# Tuning a minibinder against a Bacillales acyl carrier protein

The most distinctive residue at this site is the serine in the target's D-S-M motif. The target is an acyl carrier protein from Bacillales, a member of a family in which that serine normally carries a phosphopantetheine arm. The sequence here may be just one domain of the protein.

Target sequence: MAYKIFKEGDWMNIEDIESKLREIMSKTVELEVSIYNVEKEKNLFSIGMDSMDCIKVIVAIENEFQIEFDDGDIVEHFESLQSISKYVVTKKNI

Starting minibinder, 70 residues: RRRRRRRRRRRLRLFYRFFRYFIGQYEGETAEEYKEKVQEIYESYDEDNEEKYLDDMERAEKEFKAAINQ

This is the structural model for those sequences.
Amino acid sequence: MAYKIFKEGDWMNIEDIESKLREIMSKTVELEVSIYNVEKEKNLFSIGMDSMDCIKVIVAIENEFQIEFDDGDIVEHFESLQSISKYVVTKKNI
Amino acid sequence: RRRRRRRRRRRLRLFYRFFRYFIGQYEGETAEEYKEKVQEIYESYDEDNEEKYLDDMERAEKEFKAAINQ
Repeated sequence: MAYKIFKEGDWMNIEDIESKLREIMSKTVELEVSIYNVEKEKNLFSIGMDSMDCIKVIVAIENEFQIEFDDGDIVEHFESLQSISKYVVTKKNI
Repeated sequence: RRRRRRRRRRRLRLFYRFFRYFIGQYEGETAEEYKEKVQEIYESYDEDNEEKYLDDMERAEKEFKAAINQ
């Protein structure tokens, strides 16, 4: 038995995570555009996020998904909804 | 108390790393100026005055964003 089946309710696909990220960000930061209208590949700094916003979002994501990001590599992954979602999948599923 | 202090130190370090990464997306005199500025703020960090560090970083980031949008 080399592979453990994920428990029901612990598994989320990237689209589910992306939707949750939009919800988290709508509650955590104030942007001039609605995060629900931002394309998943859009650079978040280009729509007005700053470094403090990113930090607030990181903490919120860690609490929501019960994960801890690595400080050494989080910055390069924190570019878009899509890149963050992929990173969360990596941390959640391993 | 140590957990709160560790969380605050993490926040200060992440601010530096995100800001350096953001500046690193640009080339030119302004980007080099702000790399030096943010490094100086980071190196001058005083545990007894973390508010100054955060204020200086926030000011520097706002100034940089204004400079690159001209």

All the structures and binding effects below come from computation rather than measurement.

The serine is target S51. Beside it lies a hydrophobic patch made of target F45, M52, C54, I55, I58, V75 and F78, with acidic residues around the edges. Binder helix 1 lays L14, F15, F18, Y21 and F22 across this patch, while its R10 and R13 form salt bridges with the acidic rim. From helix 3, binder E61 hydrogen-bonds to the serine.

Each mutant is made from the best design so far and compared with it.

## 1. L14F and E61D

Next to the starting design, the L14F/E61D mutant is predicted to bind far worse. Originally, binder L14 rests against target I55, and binder E61 hydrogen-bonds to the backbone and side chain of target S51. The mutant has no reliable docked arrangement, so its contacts can't be read. Phenylalanine adds bulk and aspartate shortens the reach of the acid, and either could be responsible.

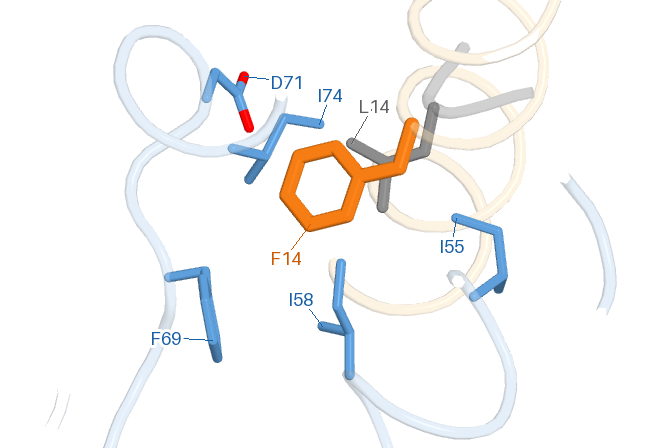
Binder L14F near target I55, I58, F69, D71 and I74, with the old side chain gray, the new one orange and target residues blue. These views use one predicted model apiece and draw its polar contacts as dashes; the discussion ignores those that don't recur across predictions.

## 2. F15A and E61Y

Predicted affinity with F15A and E61Y is badly compromised. Binder F15, on helix 1, normally covers target S51, M52 and I55, a surface much too broad for alanine. Tyrosine at 61 replaces the carboxylate that engages the serine with a bulky ring. Both losses are plausible causes, but the modelled complex is too uncertain to distinguish them.

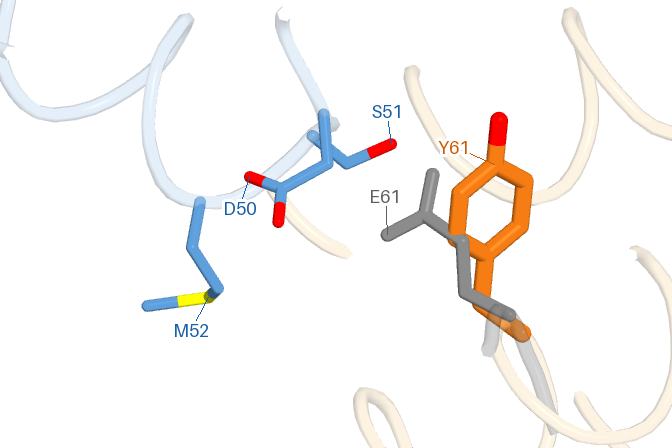
Binder E61Y beside target D50, S51 and M52.

## 3. L14N, F15H and F18W

The L14N/F15H/F18W mutant has much lower computed affinity than the best design so far. Binder F18 starts in the middle of the patch, against target S51, C54, I58, V75 and F78. Tryptophan needs more room there, while the other swaps put polar groups where the binder covered target I55. No dependable binding mode emerges, perhaps because the helix face has changed in both shape and polarity.

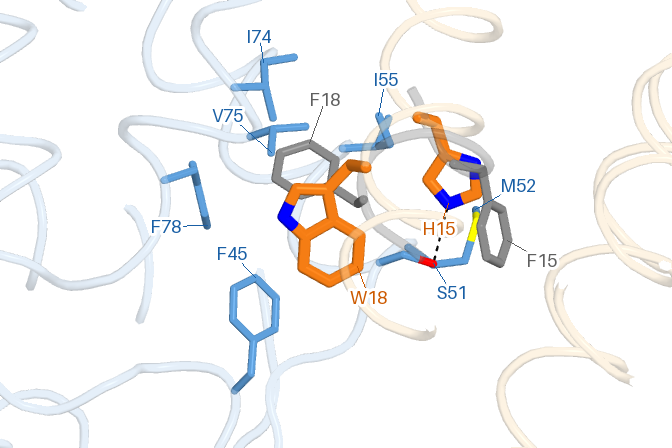
Binder F18W and F15H with target F45, S51, M52, I55, I74, V75 and F78.

## 4. E61D

Compared with the best design so far, E61D alone is predicted to bind worse. Binder D61 loses the hydrogen bonds and packing with target S51, yet stays near the negative charge of target D50. Elsewhere, binder F18 picks up target I74 and binder L14 lets go of target I55.

This swap tests length at constant charge. Aspartate is one methylene shorter than glutamate, and it appears to keep the repulsion while falling short of the serine.

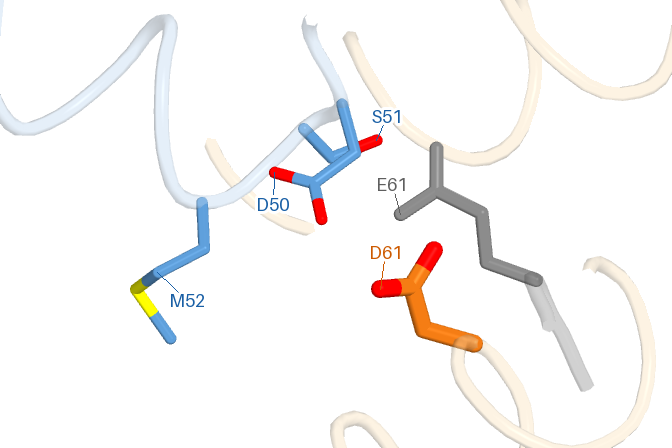
Binder E61D next to target D50, S51 and M52.

## 5. L14A and F18H

With L14A and F18H, modelled affinity is severely compromised. Alanine trims away most of the side chain that met target I55, and histidine offers a smaller, more polar ring to the hydrophobic surface around target C54 and V75. Lost nonpolar burial is a reasonable guess, though the mutant can't be placed firmly enough to check.

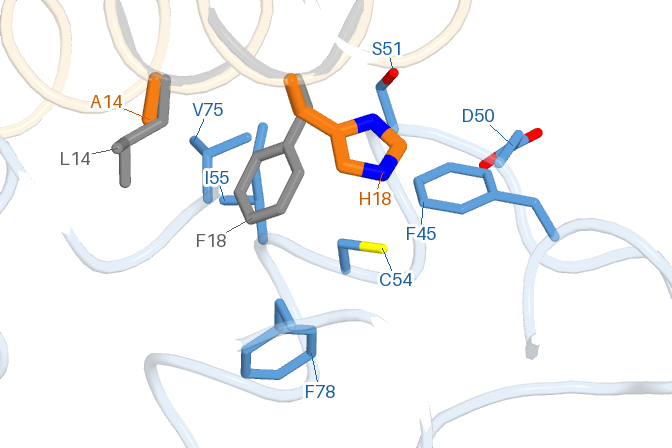
Binder F18H and L14A, laid onto the earlier design's pose, with target F45, D50, S51, C54, I55, V75 and F78.

## 6. T30I

The T30I mutant has higher predicted affinity than the best design so far. Binder position 30 is on helix 2, and neither side chain makes a lasting contact with the target. The new interaction is elsewhere, a hydrogen bond from binder K65 to the backbone of target M49. Isoleucine might change how the binder's helices settle together, but any such effect is indirect. T30I is carried forward.

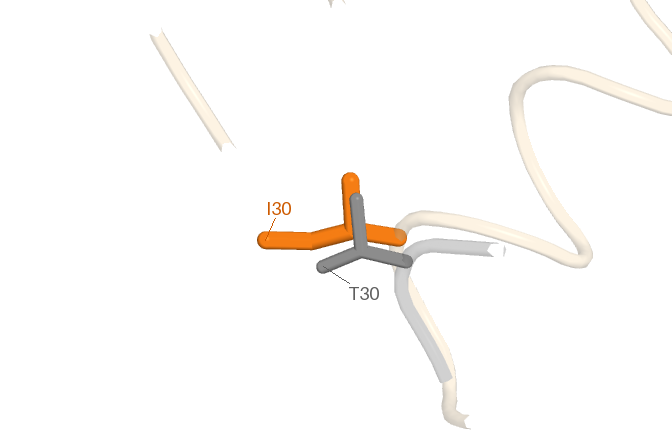
Binder T30I, with no target residue near enough to draw.

## 7. F22S and E58P

Next to the T30I design, the F22S/E58P mutant is expected to bind far worse. Binder F22 leans on target F45, and serine gives up that contact. Binder position 58 only grazes target M52 before and after, but it sits in helix 3, where proline would remove a backbone hydrogen bond. Lost packing, a distorted helix near binder E61, or both could explain the drop.

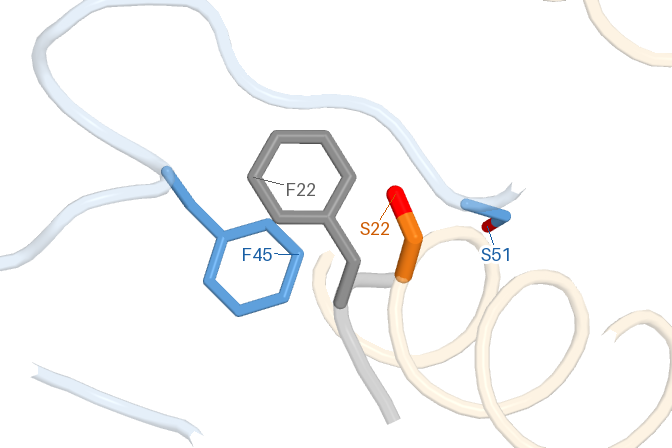
Binder F22S near target F45 and S51.

## 8. L14V and F18Y

Computed affinity for L14V with F18Y is heavily compromised. In the best design so far, binder L14 touches target I55 and D71, and binder F18 now reaches target F45 as well as its original partners. The mutant doesn't settle into a trustworthy pose.

Both swaps look conservative on paper. However, valine is shorter and less suited to a helix than leucine, and tyrosine brings a hydroxyl that may be costly to bury.

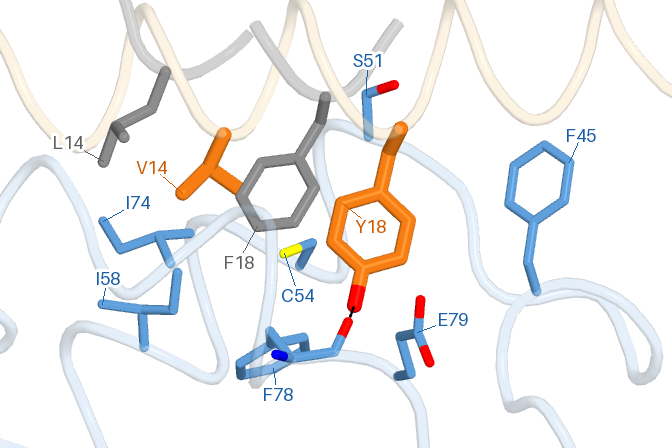
Binder F18Y and L14V with target F45, S51, C54, I58, I74, F78 and E79.

## 9. F19Y and E61S

For F19Y with E61S, predicted affinity is much lower than for the best design so far. Binder F19, on helix 1, has a backbone hydrogen bond with target S51, which tyrosine could in principle keep. Serine at 61 is shorter even than aspartate, so lost reach to target S51 would fit mutant 4. That remains an inference, since the docking is uncertain and F19Y is never tested alone.

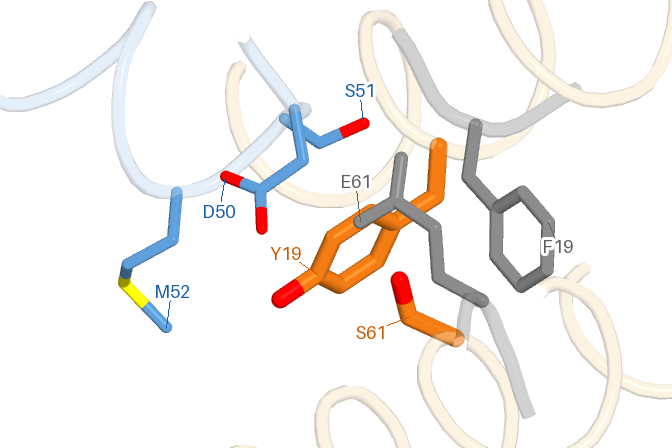
Binder E61S and F19Y beside target D50, S51 and M52.

## 10. R13Q, F18W and E61D

Against the best design so far, R13Q/F18W/E61D is predicted to bind far worse. Glutamine removes the charge behind binder R13's salt bridge to target D71, and tryptophan may crowd the central patch. E61D is already unfavorable alone in the starting design. Without a credible complex, there is no telling how much each swap contributes here.

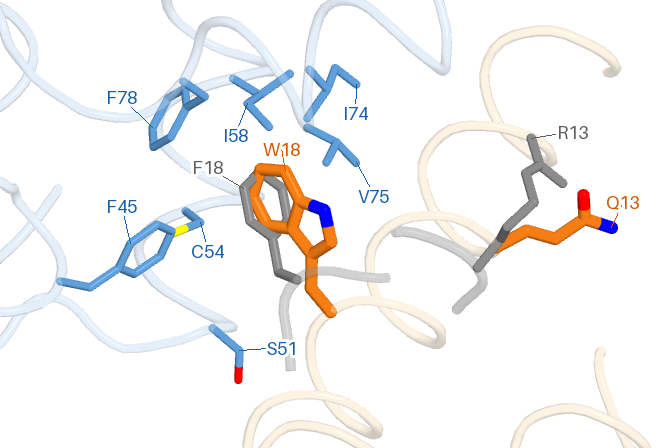
Binder F18W and R13Q with target F45, S51, C54, I58, I74, V75 and F78.

## 11. R11T and F18L

Predicted affinity improves with R11T and F18L. Binder T11 keeps the contact arginine made with target I55. Binder L18 sits against target F45, C54 and I55, giving up the ring's contacts with target S51, I58, V75 and F78. Binder R10 gains a hydrogen bond to the backbone of target F69, while the one from binder K65 to target M49 disappears.

So position 18 doesn't have to be aromatic. Leucine is compact and fully nonpolar, unlike tryptophan, histidine or tyrosine, and may let the helix seat more comfortably. R11T could also be responsible, and both swaps are kept.

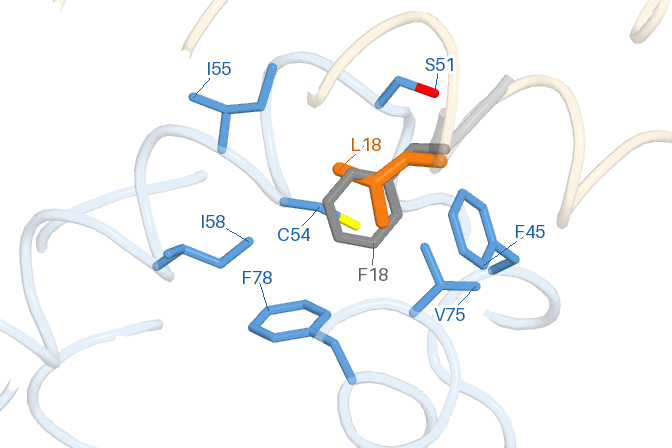
Binder F18L among target F45, S51, C54, I55, I58, V75 and F78.

## 12. R8L and D55G

The R8L/D55G mutant shows lower modelled affinity than the best design so far. Neither binder position holds a target contact before or after, so the contacts offer no explanation. Glycine may loosen helix 3, and removing an arginine from helix 1 may weaken the general attraction to an acidic target.

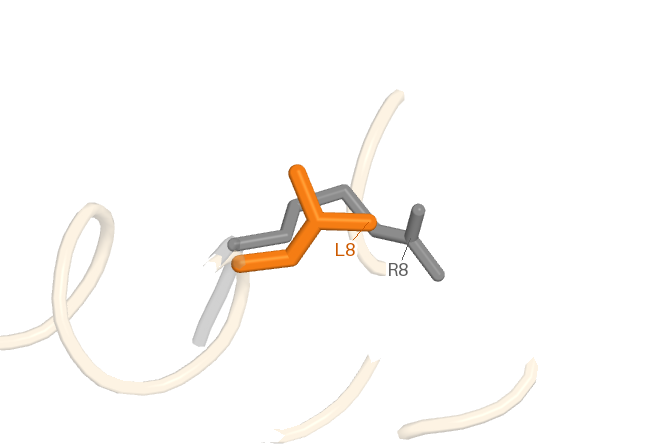
Binder R8L, with no target residue within drawing range.

## 13. F22R, S44N and E58M

Next to the best design so far, F22R/S44N/E58M is predicted to bind better. Binder R22 still lies against target F45, which makes chemical sense because arginine's long chain and flat guanidinium group can both pack on a ring. Binder N44, on helix 2, stays clear of the target, and binder M58 just brushes target M52, as glutamate did.

Nearby, binder Y21 gains packing with target E76 and E79, while binder R10 loses its bond to target F69. F22R is the swap most directly at the interface, but its effect isn't isolated. All three go forward.

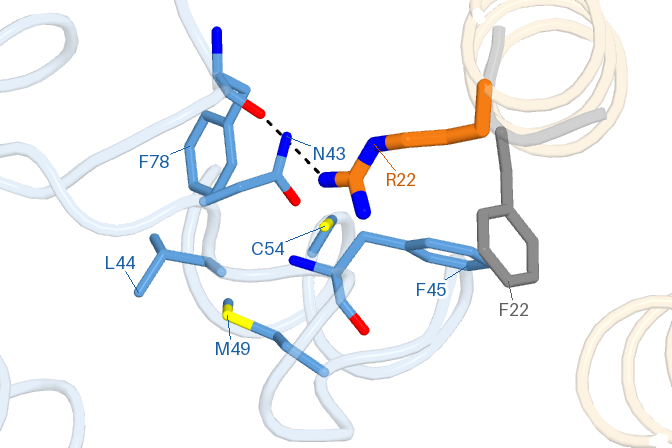
Binder F22R with target N43, L44, F45, M49, C54 and F78.

## 14. R1S and E47A

With R1S and E47A, computed affinity is improved. Both binder positions are in loops, and neither engages the target with its old or new side chain. The contacts don't account for this gain. Both swaps join the best design so far.

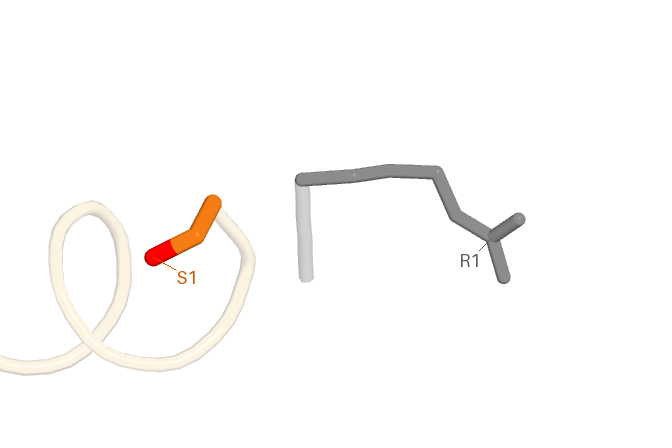
Binder R1S, with the old binder laid onto the new pose and no target residue close enough to draw.

## 15. G24D, D48E and N49L

The G24D/D48E/N49L mutant has far lower predicted affinity than the best design so far. Binder position 24 is in helix 1, positions 48 and 49 are in a loop, and none touches the target consistently in either version. The cause may lie in the binder's own fold, since glycine fits tight spaces and aspartate and asparagine often support turns.

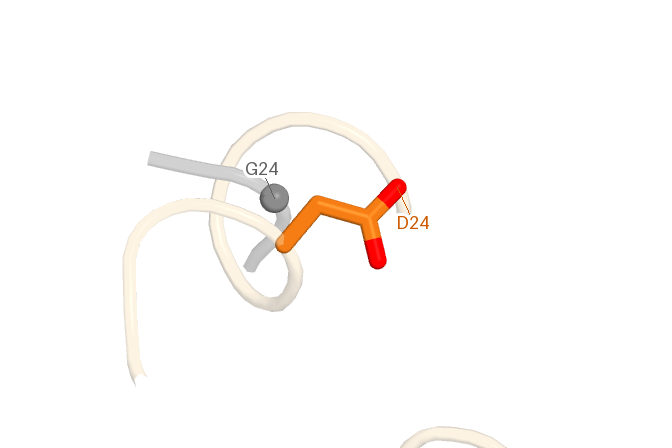
Binder G24D, with no target residue close enough to appear.

## 16. R59Q

The R59Q mutant is predicted to bind about as well as the best design so far. Binder position 59 is on helix 3 and has no persistent target contact as either residue. Both suit a helix, and this particular charge seems to matter little. The swap isn't adopted.

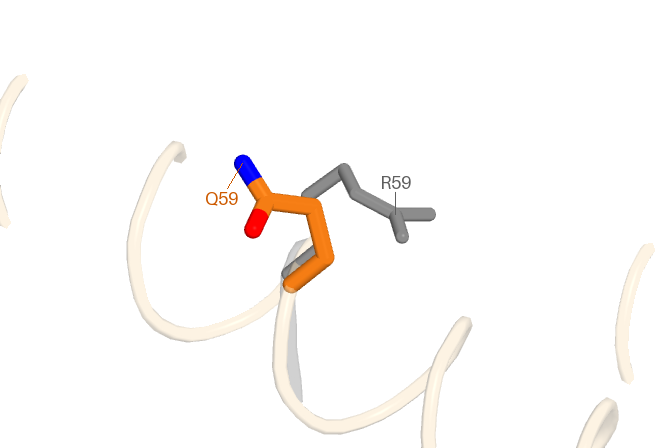
Binder R59Q, with no target residue nearby to draw.

## 17. F19A and R22V

Modelled affinity is strongly compromised by F19A with R22V. By now, binder R22 both packs against target F45 and hydrogen-bonds to the backbone of target M49. Valine keeps only the packing. Binder F19 barely meets target S51, whereas A19 has a backbone hydrogen bond with it.

Elsewhere, binder T11 loses target M52, and binder Y21 loses a hydrogen bond to target E79. Binder K65 regains target M49 and binder E61 moves away from target D50, but these apparent benefits don't compensate. Merely touching target F45 may not be enough, or the ring of binder F19 may support the fold.

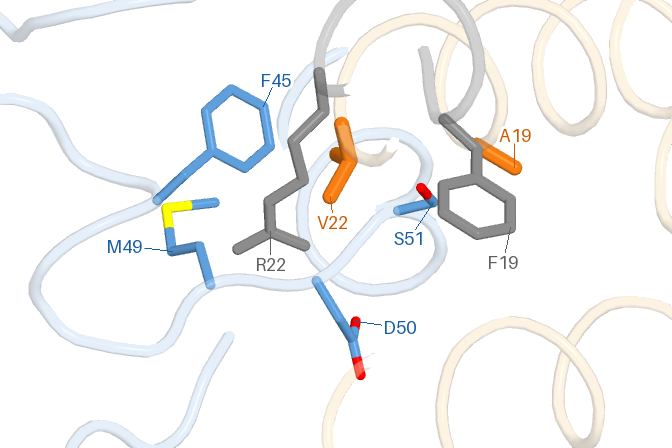
Binder R22V and F19A near target F45, M49, D50 and S51.

## 18. R20S and E40A

For R20S with E40A, expected affinity is lower than for the best design so far. These binder positions, on helices 1 and 2, make no stable target contacts before or after. Serine is a poorer helix former than arginine, which might matter, but the interface itself gives no answer.

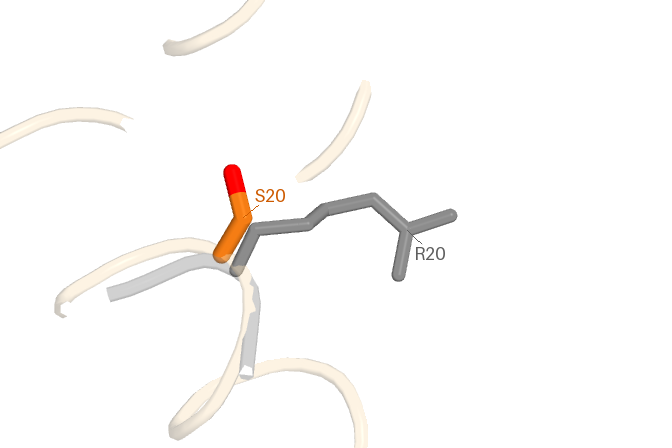
Binder R20S, with no target residue close enough to show.

## What this target wants from a binder

The best design overall is mutant 14, which carries R1S, R11T, F18L, F22R, T30I, S44N, E47A and E58M. It is predicted to bind far better than the start, and its interface is modelled with confidence.

Final sequence: SRRRRRRRRRTLRLFYRLFRYRIGQYEGEIAEEYKEKVQEIYENYDADNEEKYLDDMMRAEKEFKAAINQ

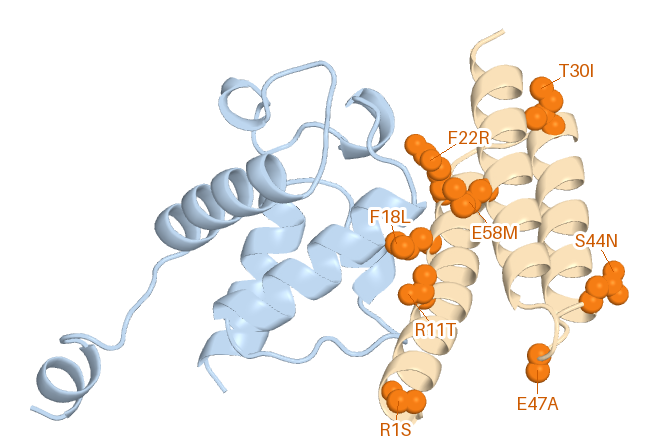
The whole final complex, with the target pale blue, the binder pale orange and side chains that differ from the start as orange spheres.

The predictions favor a nonpolar helix face over target M52, C54, I55 and V75, supplied by binder L14, F15 and L18, with T11 alongside. Leucine or phenylalanine fits at 18. Every mutant with a larger or more polar ring there fares much worse, as does every one that changes 14 or 15, although all of these carry several swaps.

Around that core, the predictions favor long side chains that can make polar contacts. Binder E61 reaches target S51 despite the neighboring acid, and shortening it is the one interface penalty shown by a lone swap. Binder R10 pairs with target E62 and D71, binder R13 with target D71, and binder Y21 spans target V75, E76 and E79. At binder position 22, arginine offers both packing against target F45 and a hydrogen bond to the backbone of target M49.

The same predictions argue against small residues at binder position 22 and against proline or glycine in helix 3, again on evidence from combined swaps. Positions away from the target also need care, because swaps there move computed affinity in both directions.